# A nanobody against ribosomal protein bS6, mutant by mutant

The target is the bacterial small ribosomal subunit protein bS6.

Target sequence: MMKNYENLLILDPGLGEEEVNKEIAGIAETVSKYKGKVETTNIWGKRVFAYPIKEKNEGFYVLLGMKLLPESIGKIKKELDLKSKILRYSILNKD

Starting nanobody, numbered sequentially rather than by an antibody scheme: EVQLVESGGGLVQPGGSLTLSCAASGSISSLPYLAWYRQAPGKKRELVAEIIGSVFTEYMDSVKGRFTISRDNAKNSVYLQMNSLRAEDTAVYYCAAAAAGRYIPGGTHWGQGTLVTVSS

Backbone model:
């Protein structure tokens, strides 16, 4: 049974807009490979955490709303782990 | 255009609790970014807590474990639960929202603020 997920992605801050769109398209293709669907896309652009820490992150933030089979999450994560332009990502269930 | 109104501020003793509410005039279900900021006298406005989408939350270090941000799309509201309050939490607290799409200066909606005073 398909469930609702959010995927928060932090992409390489050196990417231009066209390159960000290509990365999102590649992620959508990966999701479709495992029978899922990306339903919403919100591109935030570059962000730096407001609080001062010496290990602060900066990157392109993208929020995807997705419908996924719960059993596909591990496989999708393994494929996302291989994408060099994704600095960090999180996938959490919305339901 | 979304209008935001904060409430729930007041005077509280150290160690006490308050819940801040922020009511939106329009639907917040399409607003992926909601946040609370604060500004103490003579200080810069600083991010306290944010929620991205429905489930991704972040907090400034000094409030982690004490403050909780949440959203209720059905009530068009965002909340900040503040526990174990300290004198340094005294500030005017502002609700903020950004529309879906590109994050840009001036694209953030702000409320008028609600004053929180933590004093014995």
């Amino acid at each position: 049974m398909m469930k609702n997920y959010e995927n928060l992605l932090i992409l390489d801050p050196g990417l231009g807009e066209e390159e960000v769109n290509k990365e999102i398209a590649g992620i959508a293709e990966t999701v479709s490979k495992y029978k899922g669907k990306v339903e919403t896309t919100n591109i935030w652009g570059k962000r730096v955490f407001a609080y001062p820490i010496k290990e602060k992150n900066e990157g392109f933030y993208v929020l995807l709303g997705m419908k996924l089979l719960p059993e596909s999450i591990g496989k999708i994560k393994k494929e996302l782990d291989l994408k060099s332009k994704i600095l960090r990502y999180s996938i959490l269930n919305k339901d | 255009e979304v209008q935001l109104v904060e409430s729930g501020g007041g005077l509280v003793q150290p160690g006490g609790s308050l819940t801040l509410s922020c009511a939106a005039s329009g639907s917040i279900s399409s607003l992926p970014y909601l946040a609370w900021y604060r500004q103490a006298p003579g200080k810069k406005r600083e991010l306290v807590a944010e929620i991205i989408g429905s489930v991704f939350t972040e907090y400034m270090d000094s409030v982690k474990g004490r403050f909780t941000i949440s959203r209720d799309n059905a009530k068009n509201s965002v909340y900040l639960q503040m526990n174990s309050l300290r004198a340094e939490d005294t500030a005017v607290y502002y609700c903020a929202a950004a529309a879906a799409g590109r994050y840009i200066p001036g694209g953030t909606h702000w409320g008028q603020g609600t004053l929180v005073t933590v004093s014995s």

Every structure and outcome here is a computed prediction, with no laboratory measurement behind it.

## 1. Y33P/Y59L

Binder Y33, in CDR1, rests against target W44 and R47, while Y59, in CDR2, only grazes target Y51. For binding to the target, Y33P/Y59L is predicted to be beneficial. It becomes the incumbent, the design on which each mutant is built until a better one replaces it.

Proline keeps both partners, leucine still grazes Y51, and binder R102 gains contact with target I43. Proline may help by stiffening CDR1, but the contacts change little, and neither swap can take the credit alone.

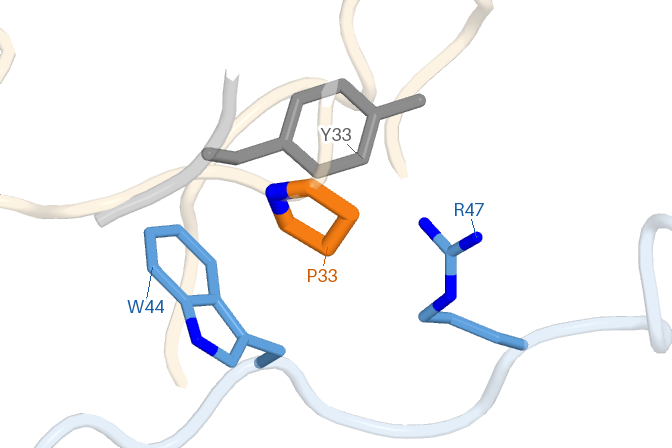
Y33P, with the old side chain in gray, the new one in orange, and target W44 and R47 in blue. In every panel, a dashed line is a polar contact in that particular model; the text follows the consensus of the predictions, so the two can differ.

## 2. V55R/E58H

Both swaps fall in CDR2. Binder V55 touches target E6 and L92 and hydrogen-bonds to E6 through its backbone; binder E58 has no consistent partner. The prediction classes V55R/E58H as affinity-preserving, and the incumbent stays.

Arginine trades the valine's contacts for a hydrogen bond to the backbone of target N93, and histidine meets target Y51. Meanwhile, binder P33 and R102 let go of target R47 and I43, respectively. The gains and losses plausibly cancel.

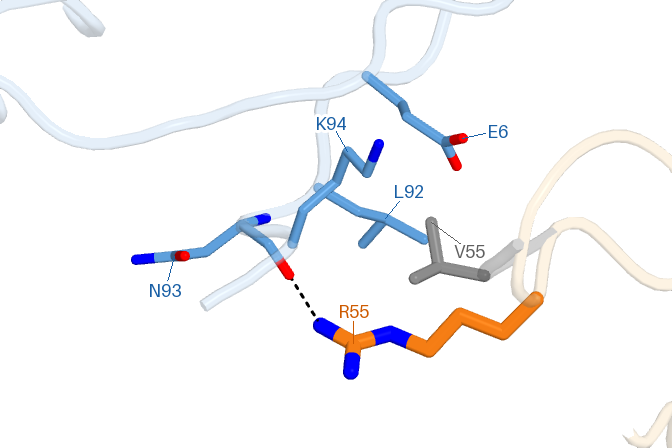
V55R beside target E6, L92, N93 and K94.

## 3. P33Q/S54Y

Binder P33 lies against target W44 and R47, and S54, in CDR2, hydrogen-bonds to target E6 through both backbone and side chain. P33Q/S54Y is predicted to render the binder far less potent at binding, and is dropped.

The mutant cannot be placed reliably on the target, so there are no new contacts to read. Tyrosine may be too large for the serine's polar niche, or glutamine may loosen CDR1.

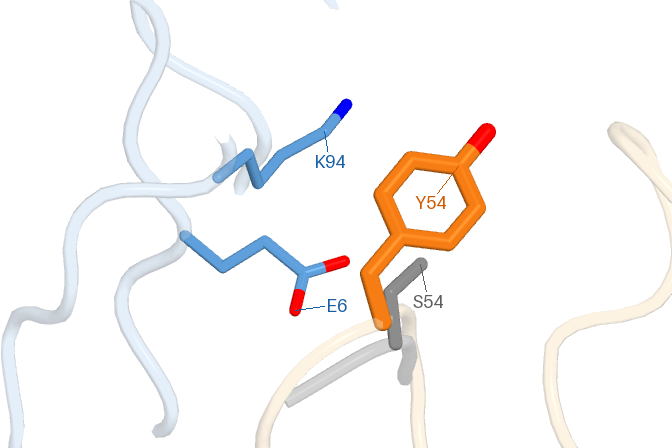
S54Y with target E6 and K94.

## 4. G53R

Binder G53, in CDR2, sits just within reach of target E6 and L63. With G53R in place, the binder falls far below the incumbent in predicted affinity.

No dependable binding arrangement emerges. Although arginine might seem a natural partner for target E6, charge helps only if the side chain fits. This position probably needs glycine's small size or its freedom to adopt unusual backbone angles.

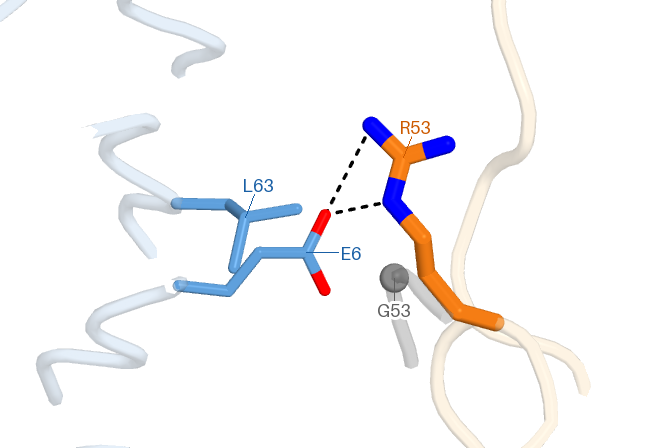
G53R next to target E6 and L63.

## 5. Y103W

In the incumbent, Y103 of CDR3 leans on target E17, V20 and F60. Y103W is expected to leave affinity essentially intact, and is not carried forward.

Tryptophan keeps those neighbors and adds target I43. The patch seems to accept either aromatic ring, and touching more of the target does not automatically improve a design.

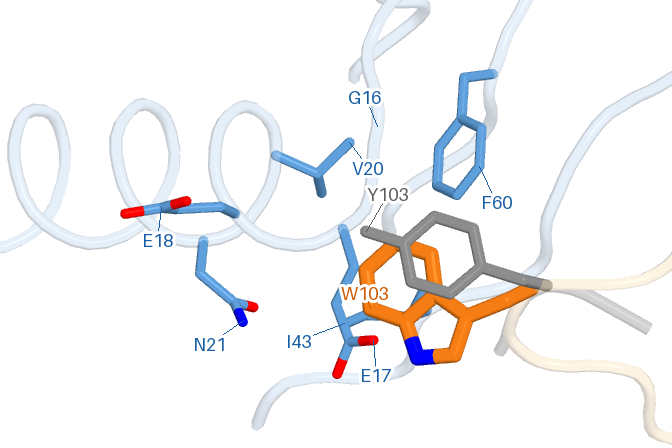
Y103W among target residues including E17, V20, I43 and F60.

## 6. P33F/V55A

Binder P33 contacts target W44 and R47, while binder V55 touches target L92 and E6, with a backbone hydrogen bond to the latter. For binding to the target, P33F/V55A is computed to be beneficial, and this mutant becomes the incumbent.

Phenylalanine keeps the proline's partners and reaches target Y61; alanine merely brushes L92. Binder E58 gains a salt bridge to target R88, and binder G101 pairs its backbone with that of target W44. In exchange, binder S54 loses its backbone bond to target E6, and binder F56 leaves target N7. A flat ring should suit a site lined by aromatics and arginine, though the alanine may also contribute.

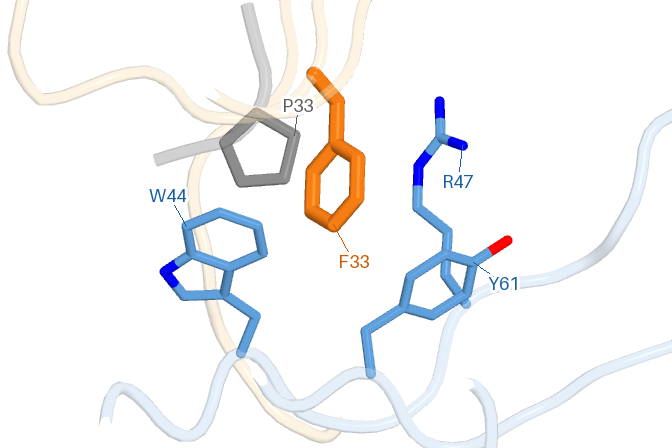
P33F with target W44, R47 and Y61.

## 7. F33Y/G101E

Binder F33 sits among target W44, R47 and Y61, and G101, in CDR3, shares a backbone hydrogen bond with that same tryptophan. F33Y/G101E is predicted to be strongly affinity-lowering, and is set aside.

The modelled complex is too uncertain to interpret. The starting design accommodates tyrosine at position 33, which casts some suspicion on the glutamate, but the surroundings have since changed and either swap could be responsible.

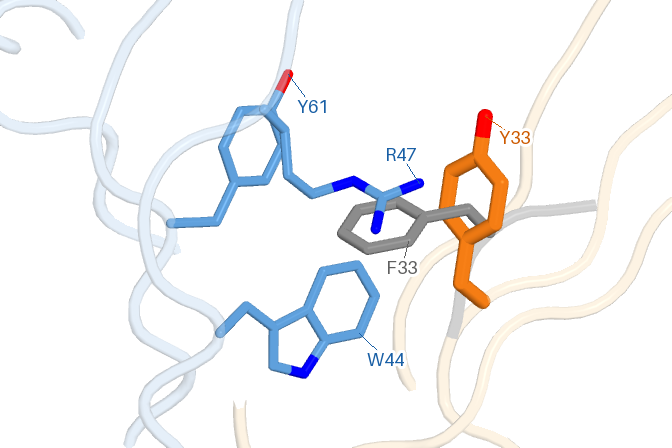
F33Y beside target W44, R47 and Y61.

## 8. A100L

Binder A100, in CDR3, nestles against target W44. A100L makes the binder less potent in predicted binding, so alanine stays.

Leucine still touches the tryptophan, but the binder shifts and its G101 loses the backbone bond to that residue. The likely lesson is that extra hydrophobic bulk can pry apart a neighboring hydrogen bond, which needs precise distance and direction.

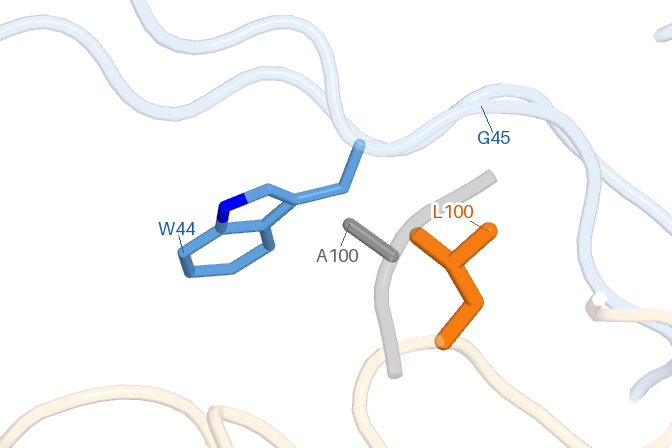
A100L with target W44 and G45.

## 9. F33A

This swap removes the binder ring that contacts target W44, R47 and Y61. With F33A in place, the binder is predicted to underperform the incumbent by a wide margin.

Alanine reaches only target W44, which loses its contact with binder A100 and its backbone bond with binder G101. New links from binder I52 to target Y61 and from binder S54 to target E6 do not compensate. Because this swap comes alone, it shows that F33 matters in this incumbent, probably both filling its own site and helping to seat CDR3.

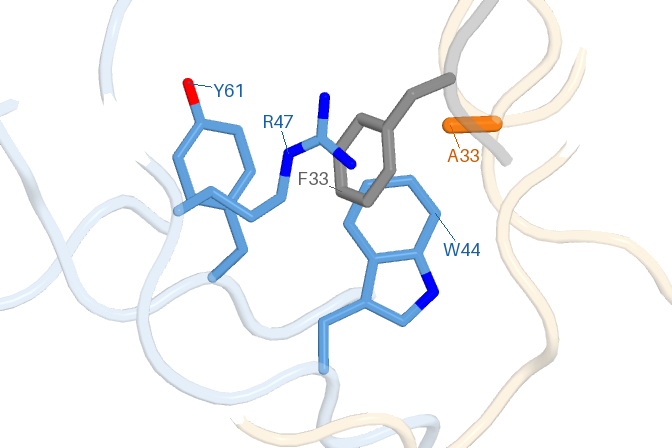
F33A next to target W44, R47 and Y61.

## 10. G101A/R102D

Binder G101 holds the backbone bond to target W44, and its CDR3 neighbor R102 skims target I43, G45, K46 and F60. G101A/R102D is expected to lower affinity, and neither swap is kept.

Alanine loses the bond and hardly reaches the tryptophan, while aspartate finds no lasting partner. Binder Y103 gains contact with target K46, R47 and V48, suggesting a rearranged loop. The lost bond is a plausible cause, although the charge reversal cannot be excluded.

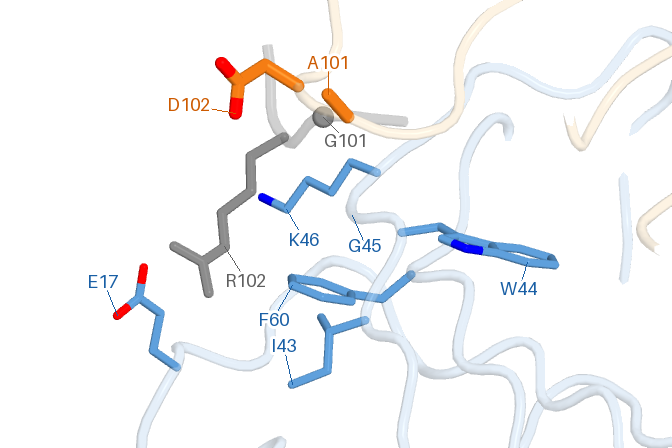
G101A/R102D with target residues including I43, W44, G45, K46 and F60.

## 11. F56I

Binder F56, in CDR2, spreads across target E6, L8, L63, S90 and L92, all on strands. For binding to the target, F56I is predicted to be very harmful.

The mutant has no trustworthy placement. Isoleucine is hydrophobic too, but it is shorter and branches near the backbone, so it probably cannot cover this surface as a flat ring does.

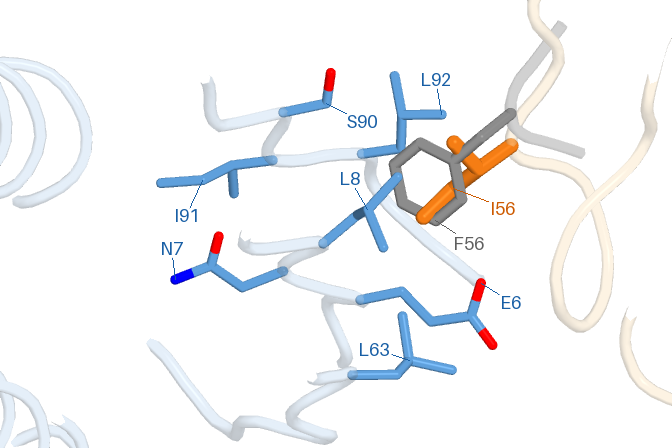
F56I among target residues including E6, L8, L63, S90 and L92.

## 12. E58M

Binder E58 forms a salt bridge with target R88. The prediction marks E58M as affinity-lowering, so glutamate is retained.

Methionine makes only glancing contact with target Y51 and R88, and a new hydrogen bond from binder S54 to target K94 does not make up the difference. The negative charge appears useful here. That fits the neutral result for V55R/E58H, whose parent has no such bridge to lose.

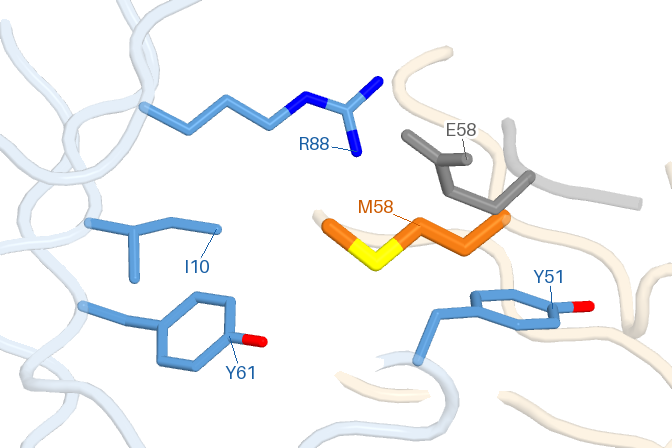
E58M with target I10, Y51, Y61 and R88.

## 13. F33E/G53V

Binder F33 engages target W44, R47 and Y61, while binder G53 now lies at the edge of that tryptophan. F33E/G53V leaves the binder far less potent in computed binding.

No credible complex is obtained. Glutamate puts a charge in a largely aromatic site, and valine adds bulk where arginine also fares badly. Given the single swaps F33A and G53R, either change might be enough.

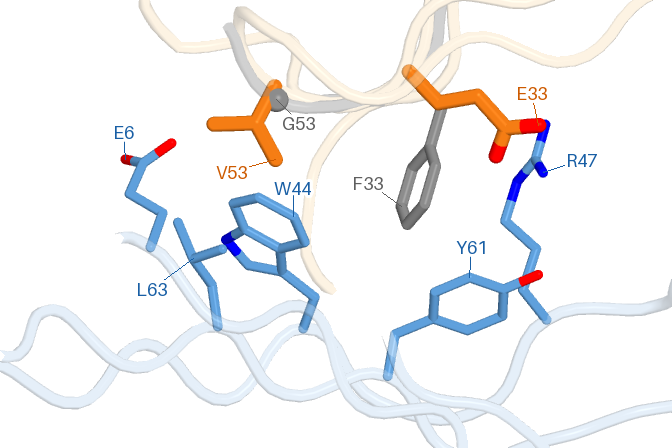
F33E/G53V laid onto the earlier design's pose, with target E6, W44, R47, Y61 and L63.

## 14. G107Y

Binder G107, in CDR3, makes no sustained contact with the target. With G107Y in place, the binder far outperforms the incumbent in predicted affinity, and takes its place.

Tyrosine hydrogen-bonds to target R47. Elsewhere, binder R102 pairs its backbone with that of target K46, binder Y103 settles against the same lysine, and binder I52 meets target Y61. The new side chain may anchor CDR3 along this target strand, which would explain why the benefit is so large.

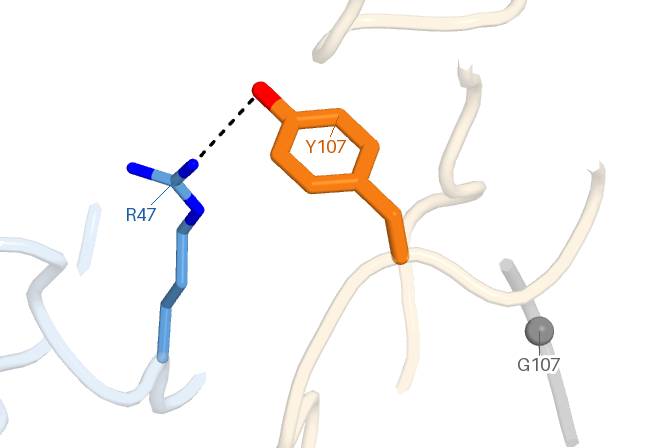
G107Y and target R47, with the old binder laid onto the new pose.

## 15. P32D

Binder P32, in CDR1, rests on target W44. P32D is expected to lower affinity sharply, and the incumbent stands.

The mutant's position on the target is unresolved. Proline rings often stack well on tryptophan and also restrain the backbone. Aspartate does neither job well and is costly to pull out of water, which may account for the loss.

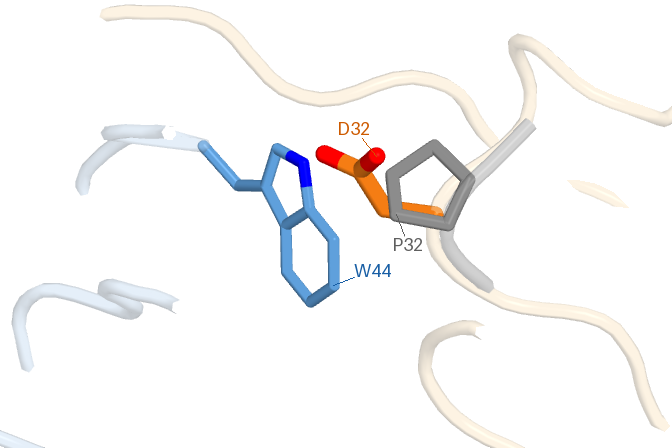
P32D laid onto the earlier design's pose, beside target W44.

## 16. P32L

Here the same binder proline, with its contact to target W44, gives way to a hydrophobic residue. For modelled binding to the target, P32L is severely harmful.

Leucine meets target N42 and L63 instead, and the binder shifts. Its F33 loses target R47 and Y61, and its I52 loses target W44, despite new contacts from binder S54, A98 and G101. Together with P32D, this suggests that proline's shape and rigidity matter more than hydrophobicity alone.

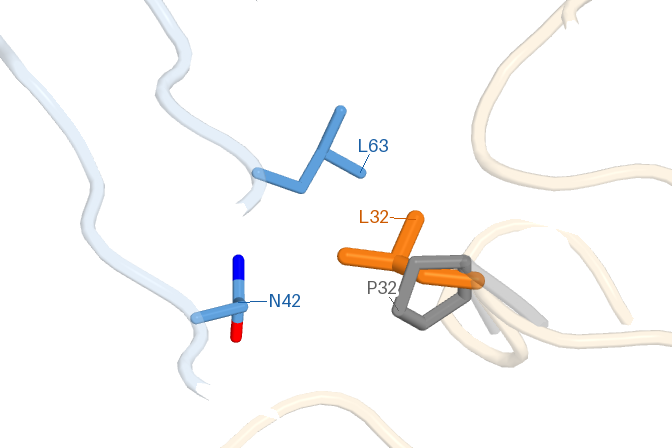
P32L with target N42 and L63, the old binder laid onto the new pose.

## 17. G101I

Binder G101 is joined to target W44 by a backbone hydrogen bond. G101I is predicted to be affinity-lowering, so glycine remains.

Isoleucine loses that bond and only skirts target W44 and G45, although binder F56 gains target N7 and binder Y107 presses against target R47. The bond also disappears in the mutant carrying G101A, so glycine probably lets the backbones approach in a way that side chains hinder.

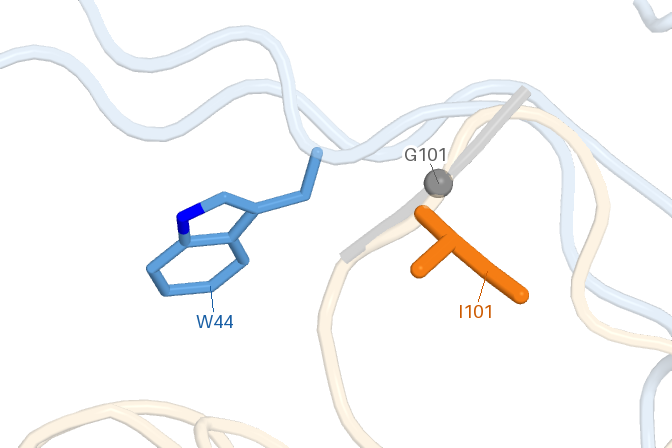
G101I next to target W44.

## 18. F56Y

This swap adds a hydroxyl to the binder ring covering target E6, L8, L63, S90 and L92. F56Y is predicted to render the binder much less potent at binding.

Tyrosine hydrogen-bonds to target R88 and lies against it and S90, but gives up the leucines, while binder I52 loses target W44. The hydroxyl's need for a polar partner may draw the ring off its hydrophobic patch.

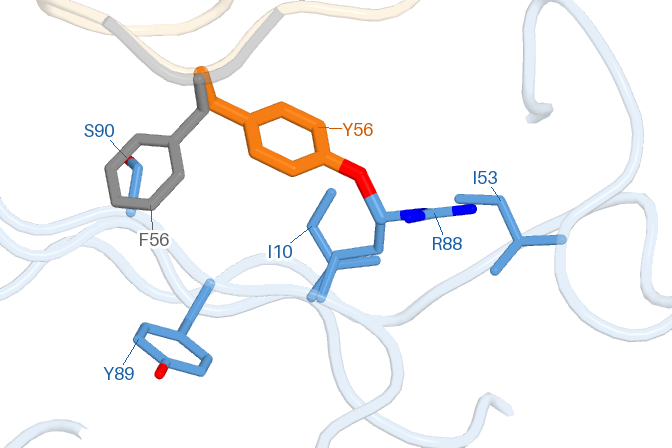
F56Y with target residues including R88 and S90, the old binder laid onto the new pose.

## 19. F33V/F56L

Binder F33 contacts target W44, R47 and Y61, and binder F56 covers the patch around target L8, L63 and L92. With F33V/F56L in place, predicted binding falls far short of the incumbent's.

No reliable structure shows where the new side chains go. Both are hydrophobic but smaller than the rings they replace. Poorer coverage would agree with F33A and F56I, though this mutant cannot apportion the loss.

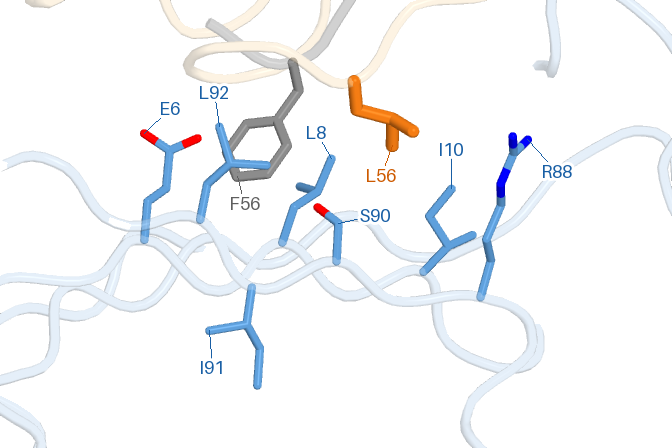
F56L among target residues including E6, L8, S90 and L92.

## What bS6 asks of a binder

The best design is mutant 14, predicted to bind far better than the start, from which it differs by Y33F/V55A/Y59L/G107Y.

Its sequence: EVQLVESGGGLVQPGGSLTLSCAASGSISSLPFLAWYRQAPGKKRELVAEIIGSAFTELMDSVKGRFTISRDNAKNSVYLQMNSLRAEDTAVYYCAAAAAGRYIPGYTHWGQGTLVTVSS

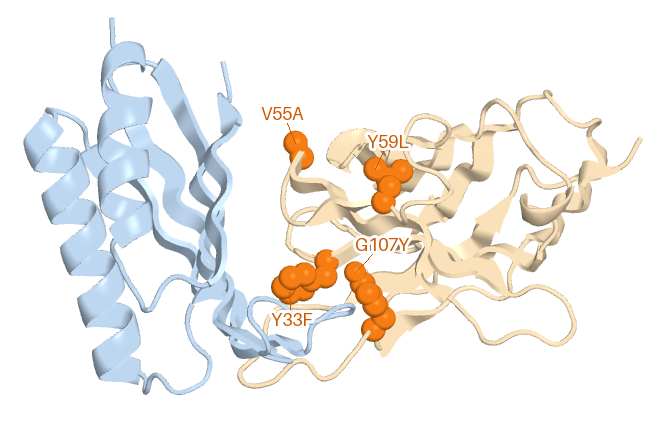
The whole final complex, with the target in pale blue, the binder in pale orange, and side chains that differ from the start as orange spheres.

This design's interface is modelled with confidence, and it centers on the target's strands. The predictions favor surrounding target W44 with closely fitting nonpolar binder residues: proline at 32, phenylalanine at 33, isoleucine at 52 and a small alanine at 100. They also favor phenylalanine at binder position 56, over target L8, L63 and L92, where neither isoleucine nor tyrosine substitutes.

Polar contacts surround these patches. Binder E50 and E58 form salt bridges with target R47 and R88, respectively, and binder S54 hydrogen-bonds to target E6 and K94. Tyrosine is strongly favored over glycine at binder position 107, where it bonds to target R47. In CDR3, G101, R102 and I104 pair their backbones with the target strand carrying W44, K46 and V48. Binder Y103 lies against that strand and hydrogen-bonds to the target's own E58. The roles of binder E50, I52 and I104 rest on structure alone, since they are never swapped.

The predictions disfavor adding bulk at binder G53, A100 or G101, replacing P32, shrinking F33 or F56, adding a hydroxyl to F56, and removing the charge that pairs with target R88. They favor side chains that fit this surface while leaving CDR3 free to pair with the target's backbone.